The target was a bacterial MerR family transcriptional regulator.

Target sequence: MRISQLSQAADLPVGTVKFYLRTGLLHAGRATSATQAIYDQSHLERLRLVRALLEIGKLSHAEIQRVLAALAAPQASPDAAPLDTIEMLSLATAEPADIDGARVDLSSARELVEQVGWSISEDSPHLDALAQALLALDGIGVAPSDERMRVYAEAASHVARNDVSTVIEADPHMRALVAAAGTALYDAFLAALRQLAIENQVTRQRTRVPGQRATTIPSA

Starting nanobody, numbered sequentially along its chain: QVQLVESGGGLVQAGGSLRLSCAASGFTSGLYGMAWFRRAPGKEREFVAYIFDLLERIEYTDSVKGRFTISRDHAKNTVSLQMNSLRPEDTAVYYCAKIALNFGGSKRYWGQGTRVTVSA

The two are predicted to dock like this:
Amino acid sequence: MRISQLSQAADLPVGTVKFYLRTGLLHAGRATSATQAIYDQSHLERLRLVRALLEIGKLSHAEIQRVLAALAAPQASPDAAPLDTIEMLSLATAEPADIDGARVDLSSARELVEQVGWSISEDSPHLDALAQALLALDGIGVAPSDERMRVYAEAASHVARNDVSTVIEADPHMRALVAAAGTALYDAFLAALRQLAIENQVTRQRTRVPGQRATTIPSA
Amino acid sequence: QVQLVESGGGLVQAGGSLRLSCAASGFTSGLYGMAWFRRAPGKEREFVAYIFDLLERIEYTDSVKGRFTISRDHAKNTVSLQMNSLRPEDTAVYYCAKIALNFGGSKRYWGQGTRVTVSA
């Protein structure tokens, strides 16, 4: 199909599709002349993946480029060690360091990691992300207590154990894509589930209080 | 349901060529790769070739590199394996596979297989 047909099938402006071609978010079509190329279903599927990473994953174009490059890397091959694949994809979605070289104070994040007994690389960019979150929460007086940190860390560990097992057990040829989905797309899924779990807890609390009218769906 | 039907198997002399084809139907969702596996007599099924052209990824097992070429025709919804310079060791039943994401994990879908025999 021509670029105009691809644009129509993907429900994207031609200018957006051309931008994705220039930036490498979309792979090249098969050239038919100096000025024209043919595109196929693989291009439509790639555009849908890029849109999912943007709209569901909330990734920047730079983050998407890193994820797509990681999916093409040797560590994404079927012969790669599964844990190397997981680590590479986790790093691909990490927010880049401050260009000015300003370093966030890591002491609160390091204390949390030590308290919960995790083994984390000193140079992990996710340590920087945690430190930024803790500093922002502290700055407005809502820093988590030790107990709340433990609860959140235990919940994260439970999800991470399942995520890691899912990638390890995946088909070697799809392992990188499974890891990318878990890293880039499942944050939005988990966030929505957490809000529904809050709603369920509110409902349960209302049915436990005598004299309150409840609109409940029975739960197991 | 996903259906995969292989064709193009047969008897060929060593040094010859065959082209396998796999027609696919019943696809329900978007992110998947296509593969060829083979089972030699008395052996377990082994990986031969993989294509996931959305990610610009093509892989071959070492023993077939430079001799086999995997390709995909999206218009016909087919995957092909061009097998050149065939050796008696390539004698096997060849299976087409779809390897797809399924609920954040993965799943394989298999064809019924096509027999390739390479005579010395």
């Amino acid at each position: 199909m021509r670029i105009s047909q691809l644009s129509q099938a993907a429900d994207l402006p031609v200018g957006t599709v051309k931008f994705y071609l220039r930036t490498g978010l979309l792979h090249a079509g098969r050239a038919t002349s100096a000025t024209q190329a043919i595109y196929d279903q693989s291009h439509l599927e790639r555009l849908r993946l890029v849109r999912a990473l943007l709209e569901i994953g909330k990734l920047s174009h730079a983050e998407i480029q890193r994820v797509l490059a990681a999916l093409a890397a040797p560590q994404a091959s079927p012969d790669a060690a599964p844990l190397d694949t997981i680590e590479m994809l986790s790093l691909a979605t990490a927010e880049p360091a401050d260009i000015d070289g300003a370093r966030v104070d890591l002491s609160s994040a390091r204390e949390l990691v030590e308290q919960v007994g995790w083994s984390i690389s000193e140079d992990s960019p996710h340590l920087d992300a945690l430190a930024q979150a803790l500093l922002a929460l502290d700055g407005i007086g809502v820093a988590p207590s030790d107990e709340r940190m433990r609860v959140y860390a235990e919940a994260a560990s439970h999800v991470a154990r399942n995520d890691v097992s899912t990638v390890i057990e995946a088909d070697p040829h799809m392992r990188a894509l499974v890891a990318a989905a878990g890293t880039a797309l499942y944050d939005a899924f988990l966030a929505a589930l957490r809000q529904l779990a809050i709603e369920n807890q509110v409902t349960r609390q209302r049915t436990r209080v005598p004299g309150q009218r409840a609109t409940t769906i029975p739960s197991a | 349901q996903v259906q995969l039907v292989e064709s193009g198997g047969g008897l060929v002399q060593a040094g010859g060529s065959l082209r396998l084809s796999c027609a696919a139907s019943g696809f329900t969702s978007g992110l998947y790769g296509m593969a060829w596996f083979r089972r030699a007599p008395g052996k377990e099924r082994e990986f031969v070739a993989y294509i996931f052209d959305l990610l610009e990824r093509i892989e071959y097992t070492d023993s077939v590199k430079g001799r086999f070429t995997i390709s995909r025709d999206h218009a016909k919804n087919t995957v092909s394996l061009q097998m050149n310079s065939l050796r008696p060791e390539d004698t096997a039943v060849y299976y087409c596979a779809k390897i797809a994401l399924n609920f954040g994990g993965s799943k394989r879908y298999w064809g019924q297989g096509t027999r390739v025999t390479v005579s010395a």

Nothing here was measured; structures and binding outcomes alike are predictions.

## Candidate 1: I99Y

I99Y presumably made the binder far inferior to the working design, at this point the starting sequence. Ile99, in CDR3, had rested against the target's loop residues Asp171, His173 and Met174. With tyrosine there, the binder could not be placed reliably, perhaps because the large ring did not fit so close to the loop.

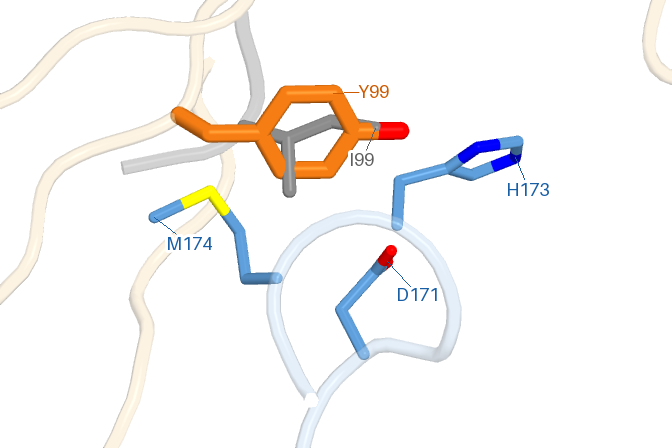
I99Y beside target Asp171, His173 and Met174, with the old side chain gray, the new one orange and target residues blue. The close-ups each come from a single predicted structure, whose polar contacts are dashed; some don't hold up in repeat predictions, and the text doesn't count them.

## Candidate 2: L55R

In the predictions, L55R appeared to compromise binding severely. Leu55, in CDR2, had made a hydrophobic contact with Leu71 on a target helix, and the arginine variant had no dependable pose. A long, charged side chain probably suited this nonpolar spot poorly.

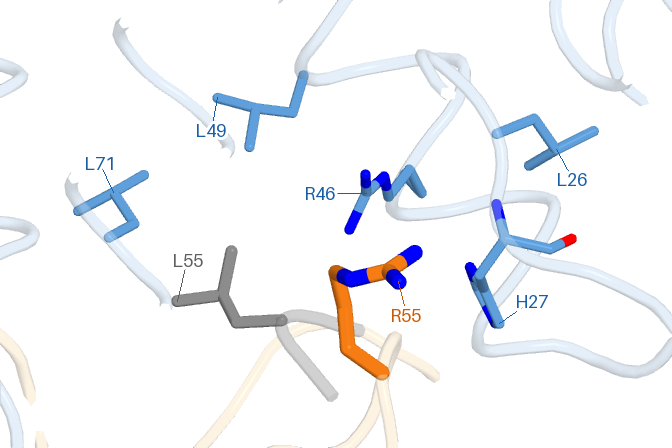
L55R laid onto the working design's pose, with target Leu26, His27, Arg46, Leu49 and Leu71.

## Candidate 3: Y50S

The binder with Y50S was expected to bind far less avidly than the working design. Tyr50, in CDR2, had both leaned on the target's His173 and hydrogen-bonded to its backbone. Serine kept a hydroxyl but was probably too short for either role, and the variant's position on the target was uncertain.

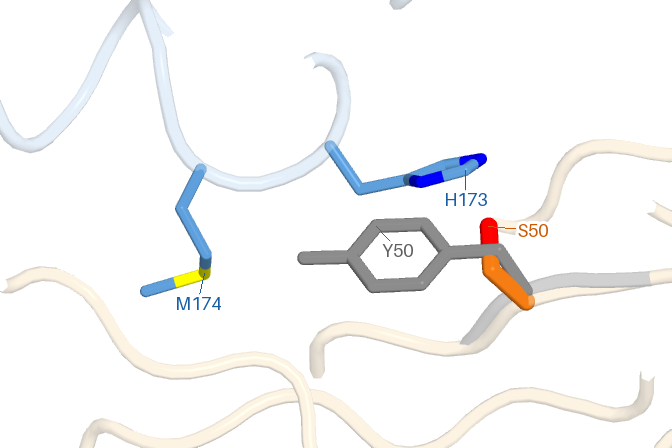
Y50S overlaid on the working design's pose, near target His173 and Met174.

## Candidate 4: Y50Q

The binder with Y50Q was predicted to underperform the working design by a wide margin. Glutamine offered more reach than serine and could still donate a hydrogen bond, yet no convincing complex emerged. This suggested that a flexible polar group could not replace the tyrosine ring against target His173.

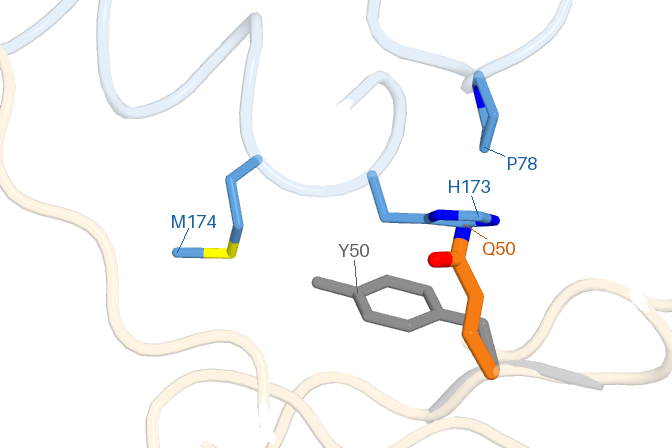
Y50Q laid onto the earlier pose, with target Pro78, His173 and Met174.

## Candidate 5: Y50N

For modelled binding, Y50N left the binder much inferior to the working design. Asparagine also gave no trustworthy pose. All three polar replacements lacked tyrosine's ring and full length, so they did not reveal whether the packing or the hydrogen bond to target His173 mattered more.

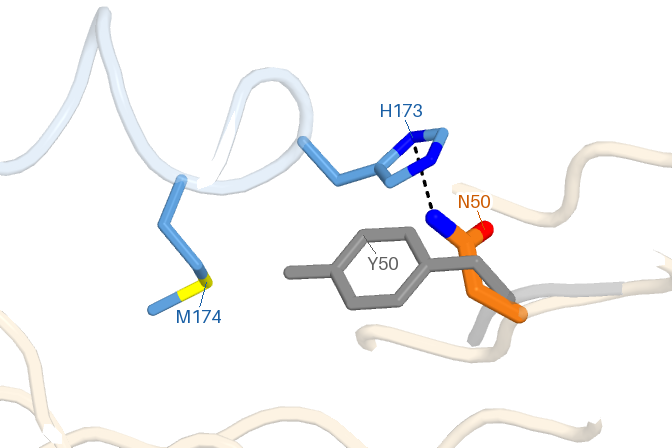
Y50N beside target His173 and Met174.

## Candidate 6: G30K

G30K appeared to weaken computed binding greatly. Gly30, in CDR1, had only grazed the target's Glu45. Although lysine could in principle pair with that acid, the variant found no well-defined placement. The position may have needed glycine's small size or backbone freedom, but the light contact did not explain the loss.

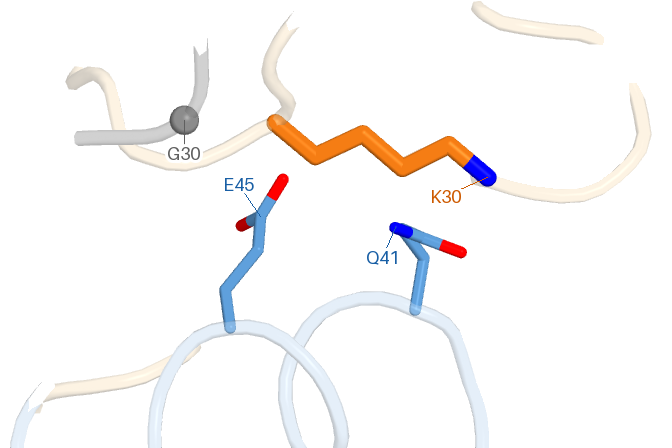
G30K superimposed on the working design's pose, near target Gln41 and Glu45.

## Candidate 7: D53Q

With D53Q, the binder was expected to hold the target less tightly than the working design did. Asp53, in CDR2, had sat near the target's Asp40, so a neutral amide might have relieved repulsion. Instead the pose became uncertain. Aspartate may have helped shape the binder's loop, though the contacts gave no explanation.

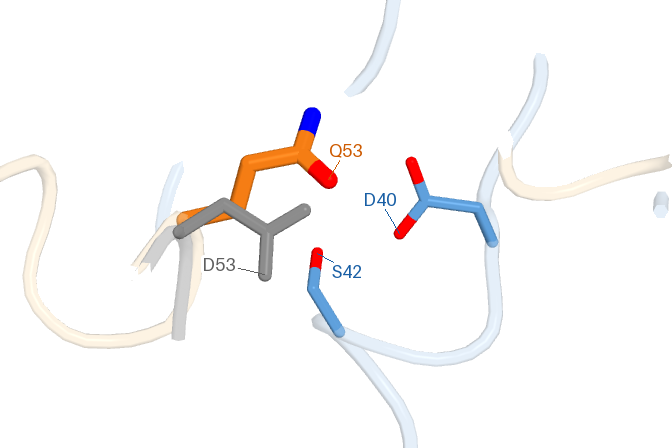
D53Q with target Asp40 and Ser42.

## Candidate 8: E59N

The binder with E59N roughly matched the working design in predicted binding, and the edit was not kept. Glu59, in CDR2, had lain against target Pro78, which asparagine only brushed. The binder's Asp53 gained contact with target Ser42, and its Arg57 moved a hydrogen bond from the backbone of target Ala72 to that of Ala76. Binder Leu31 lost contact with target Leu177. These shifts plausibly offset one another.

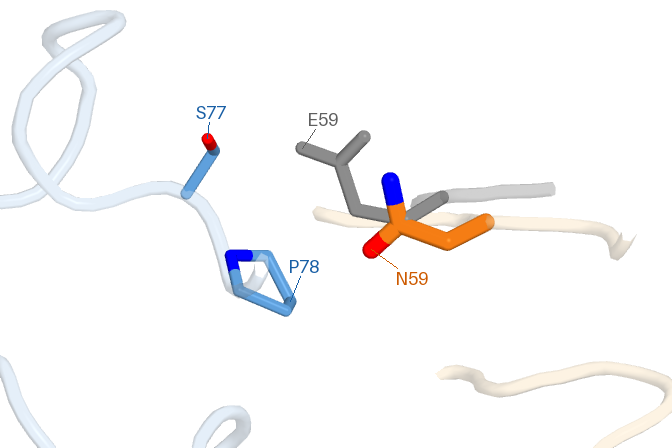
E59N beside target Ser77 and Pro78.

## Candidate 9: G33W

G33W presumably made for a far poorer binder than the working design. Gly33, in CDR1, had made only glancing contact with target Met174. Tryptophan offered more hydrophobic surface but yielded no reliable complex, probably because there was no room for its bulk.

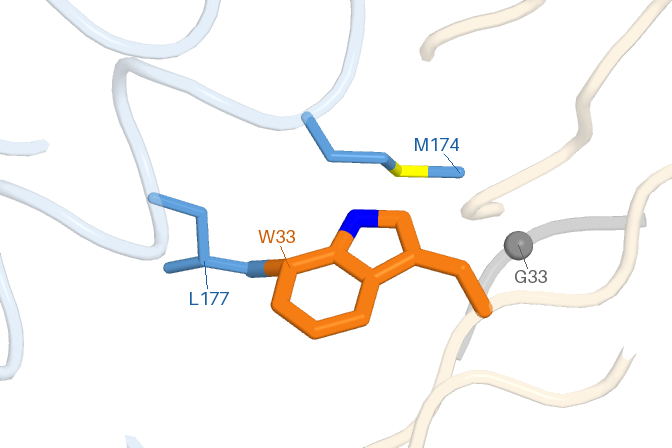
G33W with target Met174 and Leu177.

## Candidate 10: R108N

According to the calculations, R108N sharply impaired binding. Arg108, in CDR3, had lain alongside target Asp171 and formed a salt bridge with it. Short, neutral asparagine could not supply that charge pairing, a likely reason the variant had no settled pose.

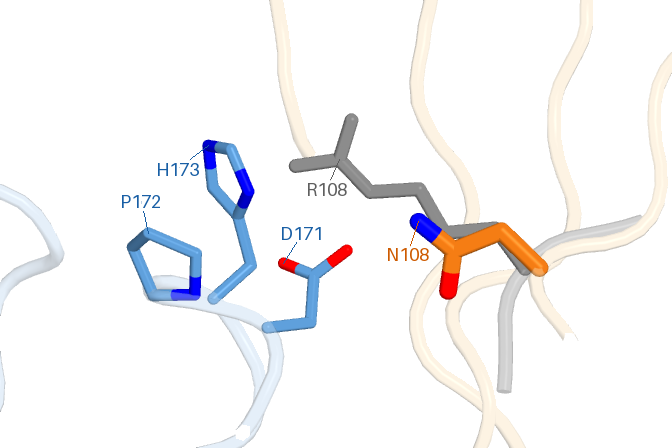
R108N overlaid on the earlier pose, with target Asp171, Pro172 and His173.

## Candidate 11: I99S

The binder with I99S was expected to bind much more weakly than the working design. Serine removed most of the nonpolar surface that Ile99 had presented to target Asp171, His173 and Met174, and the binder's placement became unclear. Together with I99Y, this pointed to a need for a medium-sized hydrophobic side chain.

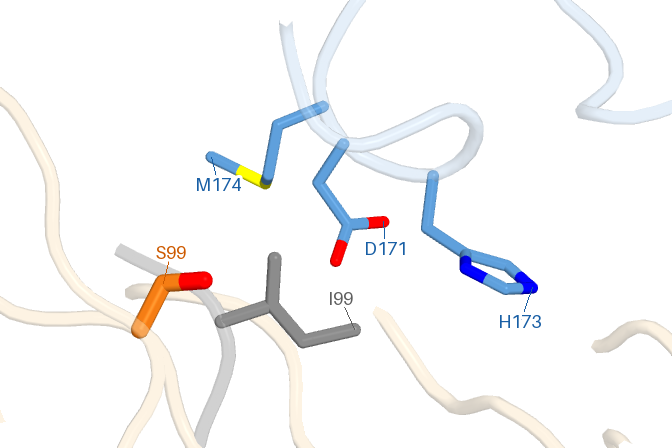
I99S laid onto the working design's pose, beside target Asp171, His173 and Met174.

## Candidate 12: R108Y

The binder with R108Y fell far short of the working design in the predictions. Tyrosine retained more bulk than asparagine, but it too gave no credible pose. Both replacements lacked the positive charge, supporting the inference that the salt bridge to target Asp171 was important.

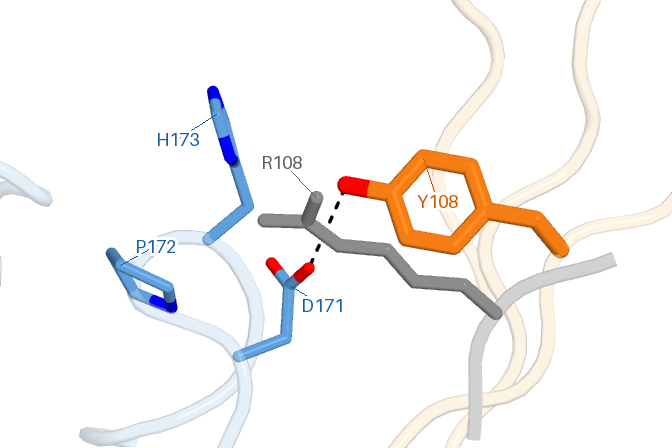
R108Y near target Asp171, Pro172 and His173.

## Candidate 13: Y32N

In terms of computed binding, Y32N made the binder greatly inferior to the working design. Tyr32, in CDR1, had only skimmed target Met174, yet the variant could not be positioned with confidence. So small a contact did not account for the loss; the ring may instead have supported the binder's own loops.

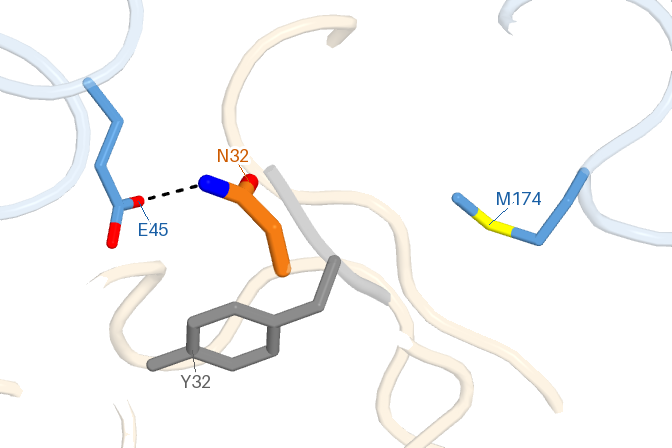
Y32N with target Glu45 and Met174.

## Candidate 14: L55I

L55I appeared to boost predicted binding and was carried into the working design. Like leucine, Ile55 sat against target Leu71. Elsewhere, binder Arg57 lost its hydrogen bond to the backbone of target Ala72, and binder Glu59 lost its packing with target Pro78, so the contacts did not explain the gain. Isoleucine kept the hydrophobicity that L55R had removed, and its branching nearer the backbone may have improved the fit.

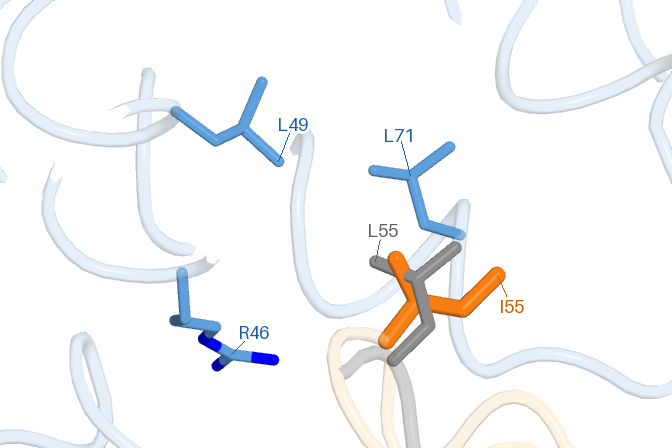
L55I among target Arg46, Leu49 and Leu71.

## Candidate 15: D53E

The binder with D53E was expected to bind about as avidly as the working design, which now contained Ile55, and Asp53 was retained. Glutamate still placed a negative charge near target Asp40, while binder Arg57 gained contact with target Ala72. Since the similarly sized glutamine had fared worse on the earlier background, an acid may have been useful here despite the like charge nearby.

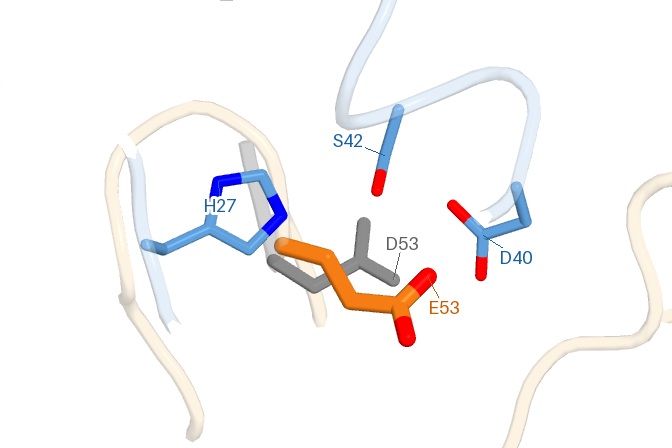
D53E with target His27, Asp40 and Ser42.

## Candidate 16: Y32H

The binder with Y32H was predicted to underperform the working design. Tyr32 had no consistent target contact in that design, whereas histidine lightly touched target Glu45 and Met174. Binder Glu59 regained target Pro78, but the binder's framework residue His74 lost target Ser42. The setback was milder than that of Y32N on the earlier background, consistent with a smaller ring partly filling a structural role.

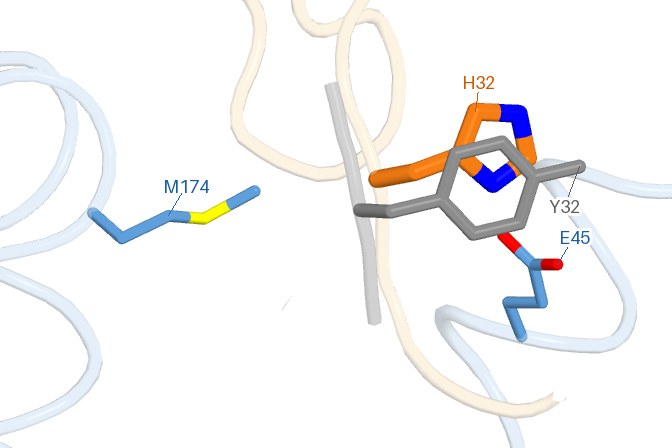
Y32H beside target Glu45 and Met174.

## Candidate 17: E59G

E59G presumably left the binder far inferior to the working design. Glu59 had made only marginal contact with target Gln75, too little to explain why the variant lacked a dependable pose. Because asparagine had been tolerated earlier, glycine's flexibility or missing side chain seemed a likelier cause than the loss of charge.

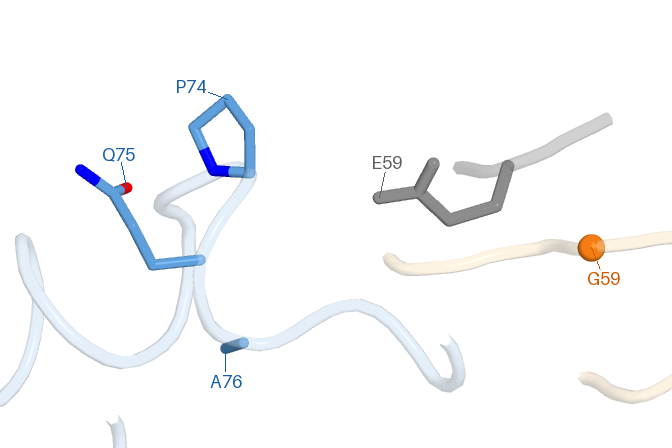
E59G near target Pro74, Gln75 and Ala76.

## Candidate 18: L54T

L54T appeared to strengthen modelled binding and was kept. Leu54, in CDR2, had rested on the target's helical residues Glu45 and Arg46, with its backbone hydrogen-bonded to Arg46. Threonine preserved these contacts and added a hydrogen bond to Glu45, so a small polar side chain probably suited this charged patch better. New packing also appeared between the binder's Phe47, Asp53 and Glu56 and the target's Ala76, Ser42 and Arg46, respectively.

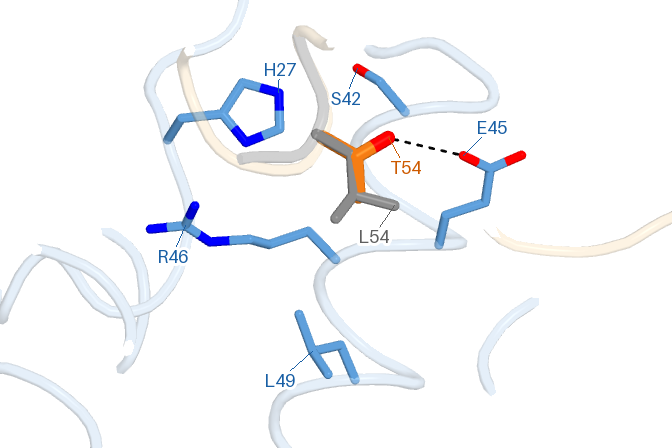
L54T with target His27, Ser42, Glu45, Arg46 and Leu49.

## The final design and what the predictions favored

The best design in the series combined L55I and L54T: QVQLVESGGGLVQAGGSLRLSCAASGFTSGLYGMAWFRRAPGKEREFVAYIFDTIERIEYTDSVKGRFTISRDHAKNTVSLQMNSLRPEDTAVYYCAKIALNFGGSKRYWGQGTRVTVSA

It ranked far above the starting sequence in predicted binding, although its interface was modelled with only moderate confidence.

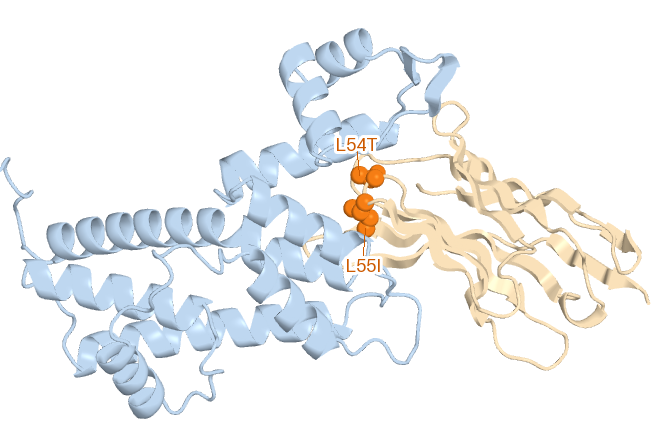
The whole final complex, with the target pale blue, the binder pale orange and the side chains changed by L54T and L55I as orange spheres.

The predictions favored a close fit around the target's loop from Asp171 to Met174. On the binder, this meant tyrosine at 50 to meet His173, a medium-sized hydrophobic residue at 99, and arginine at 108 to pair with Asp171. Every replacement tried at these positions fared far worse. The binder's Phe52 and Leu101 also covered target Met174 and Leu177, though neither was varied.

Against the target's helices, the predictions favored different chemistry at adjacent binder positions: small, hydrogen-bonding threonine at 54 for Glu45, and branched, nonpolar isoleucine at 55 for Leu71. Binder Glu56, which was not varied, added a salt bridge to target Arg46. Either acid served at binder position 53. Position 59 tolerated asparagine on the starting background, although in the final model Glu59 hydrogen-bonded to the backbone of target Gln75 and Ala76.

The predictions disfavored arginine at binder position 55, glutamine at 53, glycine at 59, large side chains in place of Gly30 or Gly33, and smaller ones in place of Tyr32. Those CDR1 residues had little contact with the target, but that did not make them safe to change.